# Mutating an antibody Fv against a DUF47 family protein

The target is a DUF47 family protein from Ignisphaera aggregans.

Target sequence: MNRTNIVQMLEDTVYKHSRYVERCKIALKRVSQGKKLDKLNEGLSNLAKLSKRLEEILRFISDSLSSKNLSIEEIESIATITFYIYEVSVEEERVIWLKYAKEFSNEQQIEDVNAHLMRLEHLKNVAKEVLDNVEKCSTFLFR

Starting Fv, with VH and VL each numbered sequentially: VH: EVQLVESGGGLVQPGGSLRLSCAASGFTSYFDMDHWVRQAPGKGLEWVASIFLDIYRTYYADSVKGRFTISADTSKNTAYLQMNSLRAEDTAVYYCARSSMFNPFQYWGQGTLVTVSS VL: DIQMTQSPSSLSASVGDRVTITCRASQSISFFLAWYQQKPGKAPKLLIYSASRLQSGVPSRFSGSRSGTDFTLTISSLQPEDFATYYCQQPRYRPSTFGQGTKVEIK

Backbone model:
């Protein structure tokens, strides 16, 4: 039960985030062709909410790794999904914010982008922390 | 359960091109990756390229960067390896394989032989 | 790049023998290590994932272990169908890399 709930929640959130990455890519092309800024802004808002949720889930997992018994299967799944977040999800969202900044060069929008890039760096750091904690657990579990 | 079938191998002269296909059957998910692994006659396994089928993010070995292109058609559950500027050292059996995300390769095809010779 | 160094490159053994194959990663790969079996003319088959976890349908005489960056595949009692070439792989960090293989031959 606990493995299914937390692993499933993490995987579902990563999937939704990936969908909004694709939506934002499409919307960025349309804006550069002079169309539909509202769709881009909606997509960016949802993308940011989902990456914030990823960070929240990963912080909970980090606490659970240090204070709860997780099964080997749960640890394996968490490691796999967290590596995907670290390697793929963070970088894809980062690229979207950089492309957004390129299209919109006013000072306020650049400051907003920088805030989002900093938030993504925090997410990447939490993902790294989870991966490091999984390695510590795996050394203990697989000795 | 996934079954993989490669096709498109054959004999080609140096500098030539071939396109390999990997048709998959069975259930897949959005985070599935297709991999190409080659094995020269009498040699070990060498990873060549990988792709996320749904998001199309690609990865290449240095030995093939700029010459090989991996792609996928998710609607056909098929991955492709376009091989250009072929060299004698590209001669190998080419396997396709599948994994979930960056996990080990659980499913393998039977391989297709590529021979690059004058 | 992460080099995977297997030892030995080949060995001869009899049915019933205990066989040990080692694989060393040139840097930390955590537990993300797989073992494959390959018979002549056939595709590789996944035996072990996550350093020590047995893939479904693989006989329990196969086992894997880890000590730091050193990984071991053990066949507790070699059977006739186990004569093959064995490869380790780190599948996660790019570029993905395989060991050079260990050929297990009948004595």
């Amino acid at each position: 039960m606990n493995r299914t709930n937390i692993v499933q929640m993490l995987e579902d959130t990563v999937y939704k985030h990936s969908r909004y990455v694709e939506r934002c890519k499409i919307a960025l092309k349309r804006v550069s062709q002079g169309k539909k800024l509202d769709k881009l802004n909606e997509g960016l808002s949802n993308l940011a909410k989902l990456s914030k949720r990823l960070e929240e889930i990963l912080r909970f997992i980090s606490d659970s790794l240090s204070s709860k018994n997780l099964s080997i299967e749960e640890i394996e799944s968490i490691a796999t999904i967290t590596f995907y977040i670290y390697e793929v999800s963070v970088e894809e969202e980062r690229v979207i914010w950089l492309k957004y900044a390129k299209e919109f060069s006013n000072e306020q929008q650049i400051e907003d982008v920088n805030a989002h890039l900093m938030r993504l760096e925090h997410l990447k750091n939490v993902a790294k922390e989870v991966l490091d904690n999984v390695e510590k657990c795996s050394t203990f579990l697989f000795r | 359960e996934v079954q993989l079938v490669e096709s498109g191998g054959g004999l080609v002269q140096p500098g030539g091109s071939l396109r390999l296909s990997c048709a998959a059957s069975g259930f897949t998910s959005y985070f599935d990756m297709d991999h190409w692994v080659r094995q020269a006659p009498g040699k070990g396994l060498e990873w060549v390229a990988s792709i996320f089928l749904d998001i199309y993010r690609t990865y290449y070995a240095d030995s093939v960067k700029g010459r090989f292109t991996i792609s996928a058609d998710t609607s056909k559950n098929t991955a492709y390896l376009q091989m250009n500027s072929l060299r004698a050292e590209d001669t190998a059996v080419y396997y396709c394989a599948r994994s979930s995300m960056f996990n080990p390769f659980q499913y393998w095809g039977q391989g297709t032989l590529v021979t690059v010779s004058s | 790049d992460i080099q995977m160094t297997q030892s030995p490159s080949s060995l001869s053994a009899s049915v019933g023998d205990r066989v040990t194959i080692t694989c060393r990663a040139s840097q930390s790969i955590s537990f993300f290590l797989a073992w494959y079996q390959q018979k002549p003319g056939k595709a590789p088959k996944l035996l072990i994932y996550s350093a020590s976890r047995l893939q479904s349908g693989v006989p329990s005489r196969f086992s894997g272990s880890r000590s730091g960056t050193d990984f071991t595949l053990t066949i507790s009692s070699l059977q006739p169908e186990d004569f093959a070439t064995y490869y380790c792989q780190q599948p996660r960090y790019r570029p993905s890399t395989f060991g050079q293989g260990t050929k297990v031959e009948i004595k």

Every structure and binding outcome described here is a computational prediction, not a measurement.

## 1. VH F52Y/VL S50G

VH F52 rests against target Y84, while VL S50 only grazes target E76 and F142. Does VH F52Y/VL S50G give the target a stronger predicted partner than the starting Fv?

No, a far weaker one, so the starting Fv remains the working design. No reliable binding arrangement emerges, leaving no contacts to show which mutation is responsible.

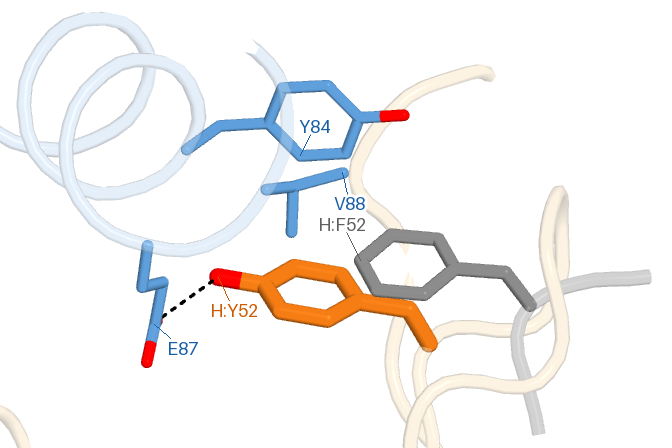
VH F52Y, with the old side chain gray, the new one orange, and target Y84, E87 and V88 blue. The close-ups each come from a single predicted structure, whose polar contacts are dashed; the description keeps to bonds found in a majority of the models.

## 2. VH R57Y/VL R92V

VH R57 touches target V88 and forms a salt bridge with E92. VL R92 hydrogen-bonds to target T80 and leans on F83. Would VH R57Y/VL R92V be expected to lose grip?

Yes, its predicted grip loosens greatly, and both arginines stay. VH Y57 meets target V88 and E92, and VL V92 still meets target F83, but the salt bridge and hydrogen bond are gone. Packing alone probably cannot replace them, though neither mutation is tested separately.

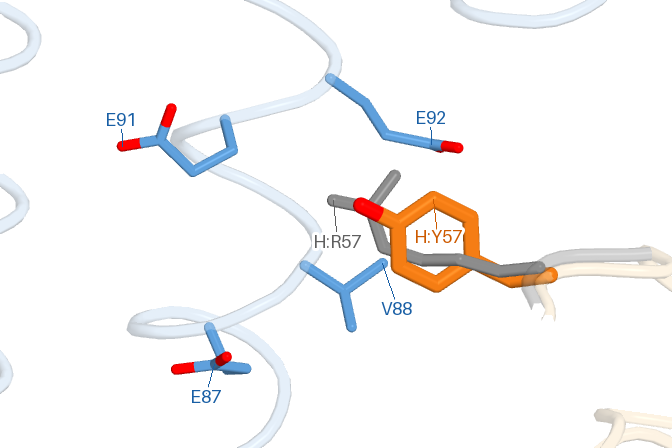
VH R57Y beside target E87, V88, E91 and E92.

## 3. VH M101L

VH M101, in CDR-H3, lies across target T80, I81 and Y84. Is VH M101L a predicted upgrade?

No, a downgrade, and it is dropped. Leucine keeps target T80 and Y84 but misses I81, while neighboring VH F102 trades target F83 and V88 for S77 and T80. The shorter, branched side chain may lack the reach to seat this loop.

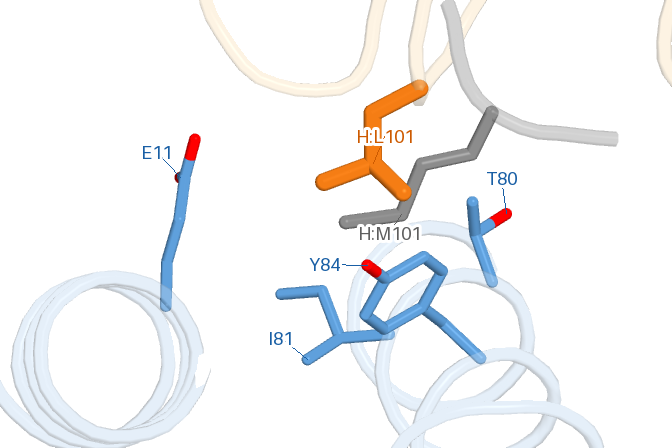
VH M101L beside target E11, T80, I81 and Y84.

## 4. VH N103L

VH N103 sits against target T80 and hydrogen-bonds to it. Would VH N103L weaken the modelled grip?

Yes, sharply, so the working design is unchanged. Leucine finds no lasting contact, and VH F102 leaves target F83 and V88. In this version of the loop, the hydrogen bond may help hold CDR-H3 in position.

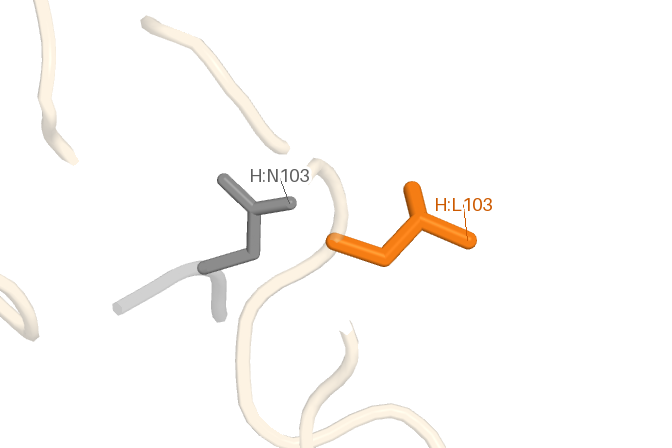
VH N103L, with the old binder laid onto the new pose and no target residue near enough to draw.

## 5. VH M101Y

VH M101 still covers target T80, I81 and Y84. Is VH M101Y predicted to make a stronger partner?

Yes, a stronger one, and it becomes the working design. Tyrosine preserves those contacts and adds a hydrogen bond to target E11. Unlike leucine, it seems long enough to span the patch, and its hydroxyl suits the carboxylate at the edge.

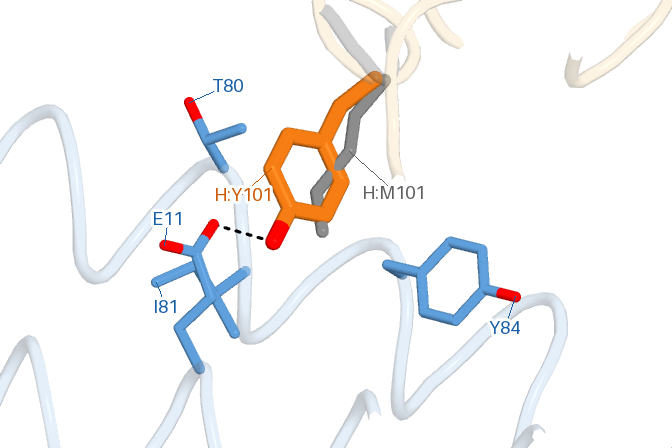
VH M101Y among target E11, T80, I81 and Y84.

## 6. VH I55R/VL S50R

VH I55 contacts target Y15 and Y84, and VL S50 brushes target E76. Would VH I55R/VL S50R lose grip in the prediction?

Yes, a great deal, and the pair is discarded. VH R55 forms salt bridges with target E22 and E92, as VL R50 does with target E76. However, VH R55 also approaches the like-charged target K25, the Fv shifts, and VH Y101 loses its bond to target E11. The new salt bridges apparently do not repay the disruption.

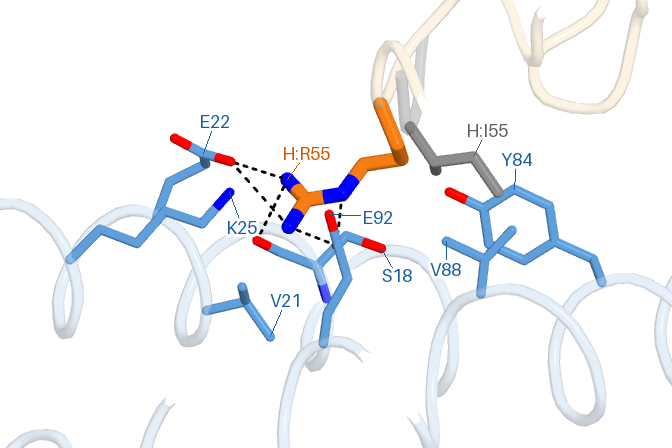
VH I55R near target E22, K25, V88 and E92, with the old binder laid onto the new pose.

## 7. VL R92L

In the working design, VL R92 of CDR-L3 leans on target F83. Is VL R92L computed to be an upgrade?

No, a large downgrade, so arginine stays. Leucine still touches target F83, but the binding pose moves. The contacts do not explain the loss, although this design and the earlier valine both suggest that arginine's length or polar tip matters.

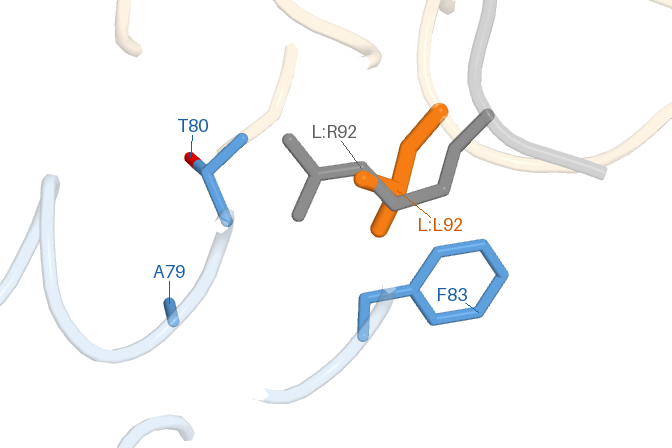
VL R92L beside target A79, T80 and F83.

## 8. VH F52I/N103L

VH F52 touches target Y84, and VH N103 hydrogen-bonds to target T80. Does VH F52I/N103L offer the target a stronger predicted partner?

Yes, and both mutations join the working design. VH I52 reaches target V88 as well as Y84, VH L103 settles against target T80, and VH I55 moves from target Y84 to E22 and E92. The gain comes despite a lost salt bridge between VL R94 and target E87.

VH N103L fares badly in design 4, so its effect may depend on VH I52 or Y101. Alternatively, VH F52I may outweigh its cost. Neither mutation can take the credit alone.

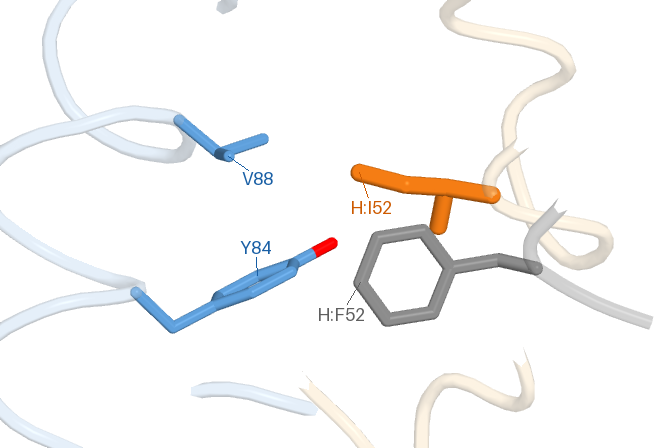
VH F52I beside target Y84 and V88.

## 9. VH F102Y

VH F102 nestles among target F83, Y84, E87 and V88. Would VH F102Y be expected to lose grip?

Yes, its predicted grip loosens drastically, and phenylalanine stays. The variant has no dependable pose to inspect. One possibility is that the added hydroxyl finds neither room nor a suitably placed partner.

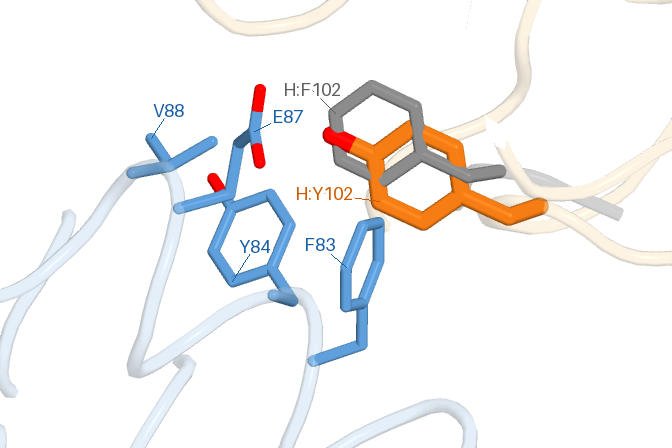
VH F102Y with target F83, Y84, E87 and V88.

## 10. VH Y59R

VH Y59, in CDR-H2, just skims target E87 and V88. Is VH Y59R a predicted upgrade?

No, a steep downgrade, and it is set aside. Although arginine could in principle pair with target E87, the Fv cannot be placed with confidence, so the cause remains unclear.

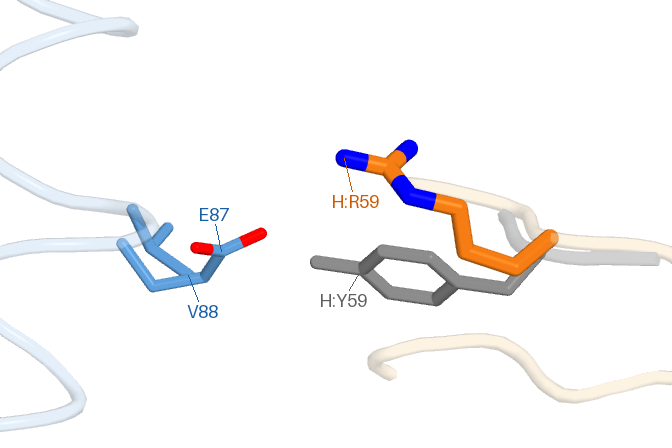
VH Y59R near target E87 and V88, with the variant laid onto the earlier design's pose.

## 11. VH F102W/VL Y49M

VH F102 contacts target F83, Y84, E87 and V88, while the framework residue VL Y49 grazes target E76. Does VH F102W/VL Y49M make a stronger modelled partner?

No, a weaker one, and neither mutation is kept. VL M49 rests on target E76, but VH W102 makes no consistent contact, and VH Y101 loses target I81. Tryptophan may be too bulky here, though its effect is not isolated.

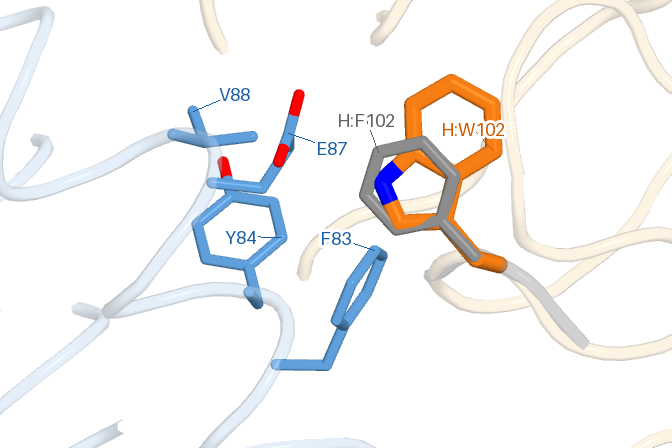
VH F102W with target F83, Y84, E87 and V88.

## 12. VH F102I

The ring of VH F102 still lies against target F83, Y84, E87 and V88. Would VH F102I loosen the predicted grip?

Yes, severely, so the working design stands. Isoleucine touches only target T80 and F83, and the Fv shifts, with VH F31 losing target Y15 and S18. Taken with tyrosine and tryptophan, this suggests a site closely matched to a plain phenyl ring.

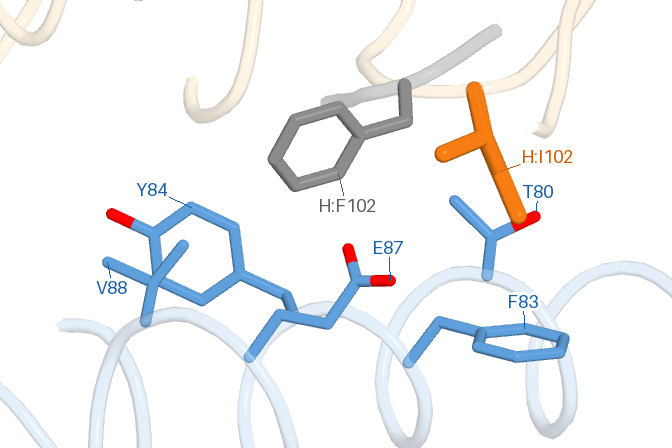
VH F102I with target T80, F83, Y84, E87 and V88.

## 13. VH Y30R

VH Y30, in CDR-H1, lies against target E11 and Y15. Is VH Y30R an upgrade in predicted binding?

Yes, an upgrade, and it is carried forward. Arginine keeps the contact with target Y15 and forms a salt bridge with D12. Farther away, VH R57 and Y59 gain hydrogen bonds to target E87, the former to its backbone. Arginine probably suits this acidic stretch because its stem can pack while its tip pairs with a carboxylate.

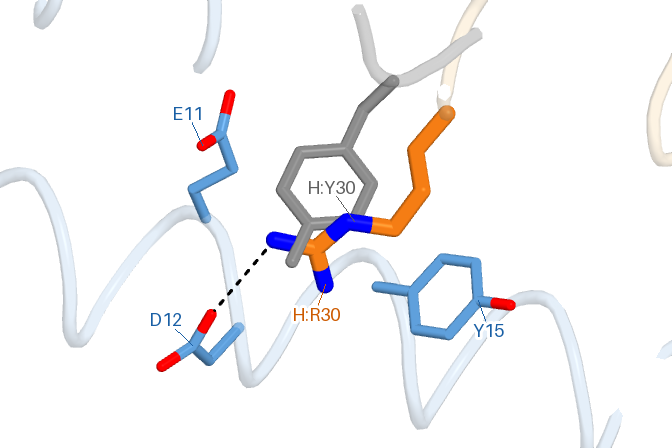
VH Y30R beside target E11, D12 and Y15.

## 14. VL Y49Q

VL Y49 makes only glancing contact with target E76. Does VL Y49Q give the target a stronger predicted partner?

No, a roughly equivalent one, so tyrosine stays. Glutamine hydrogen-bonds to target E76, which VL S50 now also contacts. The new bond may do little more than replace bonds to water.

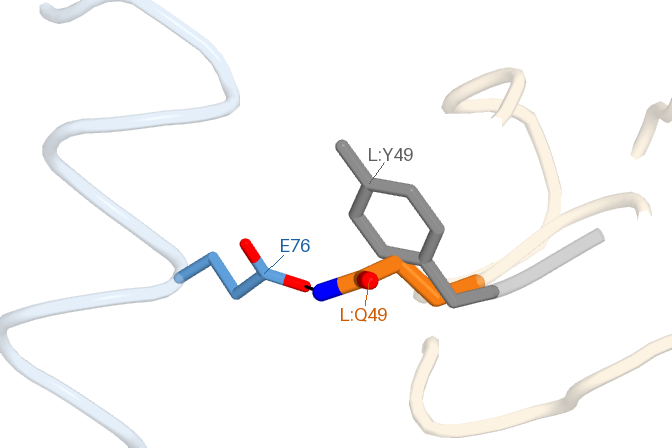
VL Y49Q beside target E76.

## 15. VH Y56W/VL F31W

VH Y56 has no regular contact with the target, while VL F31 touches target E76, V134, S138 and F142. Would VH Y56W/VL F31W be expected to lose grip?

No, its predicted grip stays about the same, and the working design is retained. VH W56 reaches target E22, and VL W31 exchanges target E76 for A79 while keeping the rest. The larger rings seem to be accommodated without net benefit.

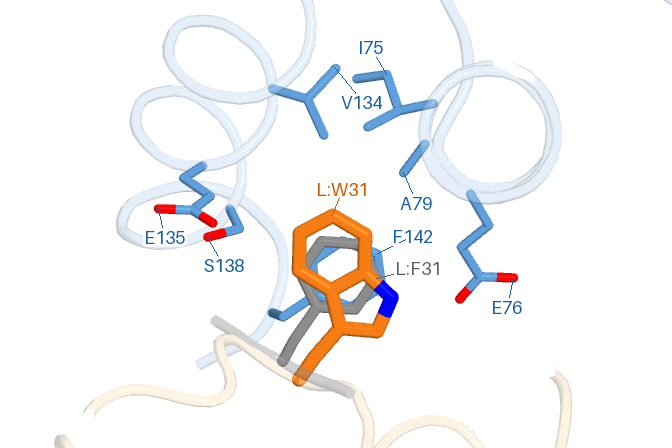
VL F31W among target E76, A79, V134, S138 and F142.

## What the target wants from a binder

The best overall is design 13, which carries VH Y30R/F52I/M101Y/N103L and an unchanged VL. It is predicted to bind far better than the starting Fv, with a confidently modelled interface.

Final sequence: VH: EVQLVESGGGLVQPGGSLRLSCAASGFTSRFDMDHWVRQAPGKGLEWVASIILDIYRTYYADSVKGRFTISADTSKNTAYLQMNSLRAEDTAVYYCARSSYFLPFQYWGQGTLVTVSS VL: DIQMTQSPSSLSASVGDRVTITCRASQSISFFLAWYQQKPGKAPKLLIYSASRLQSGVPSRFSGSRSGTDFTLTISSLQPEDFATYYCQQPRYRPSTFGQGTKVEIK

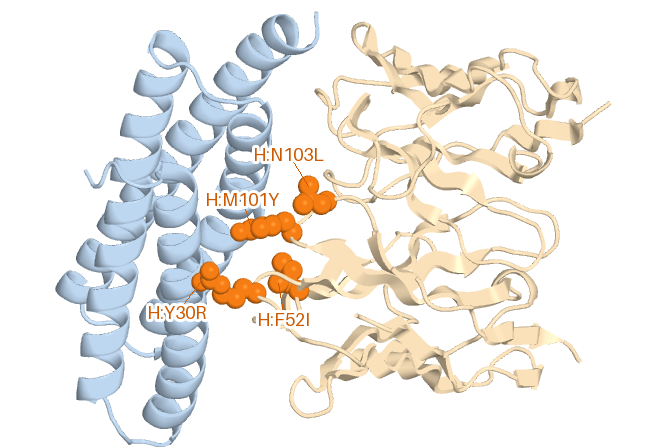
The final complex, with the target pale blue, the binder pale orange and the side chains that differ from the start as orange spheres.

The predictions favor a hydrophobic center fitted to the target helix from T80 to V88. That means phenylalanine at VH 102 and tyrosine at VH 101, whose hydroxyl reaches target E11. Alongside that tyrosine, VH I52 and L103 are favored as a pair. Aromatic residues extend the contact, with VH F31 on target V14, Y15 and Y84, and VL F31 on target V134, S138 and F142.

Around this center, the predictions favor arginines that meet acidic residues without moving the Fv: VH R30 with target D12, VH R57 with target E92, VL R53 with target E73 and E76, and VL R66 with target E135. The last two are inherited from the start and untested by mutation.

They disfavor replacing VH F102, shortening VH 101 to leucine, making VL R92 aliphatic, and placing arginine at VH 59 or at VH 55 and VL 50 together. An added contact seems worthwhile only when the central packing survives it.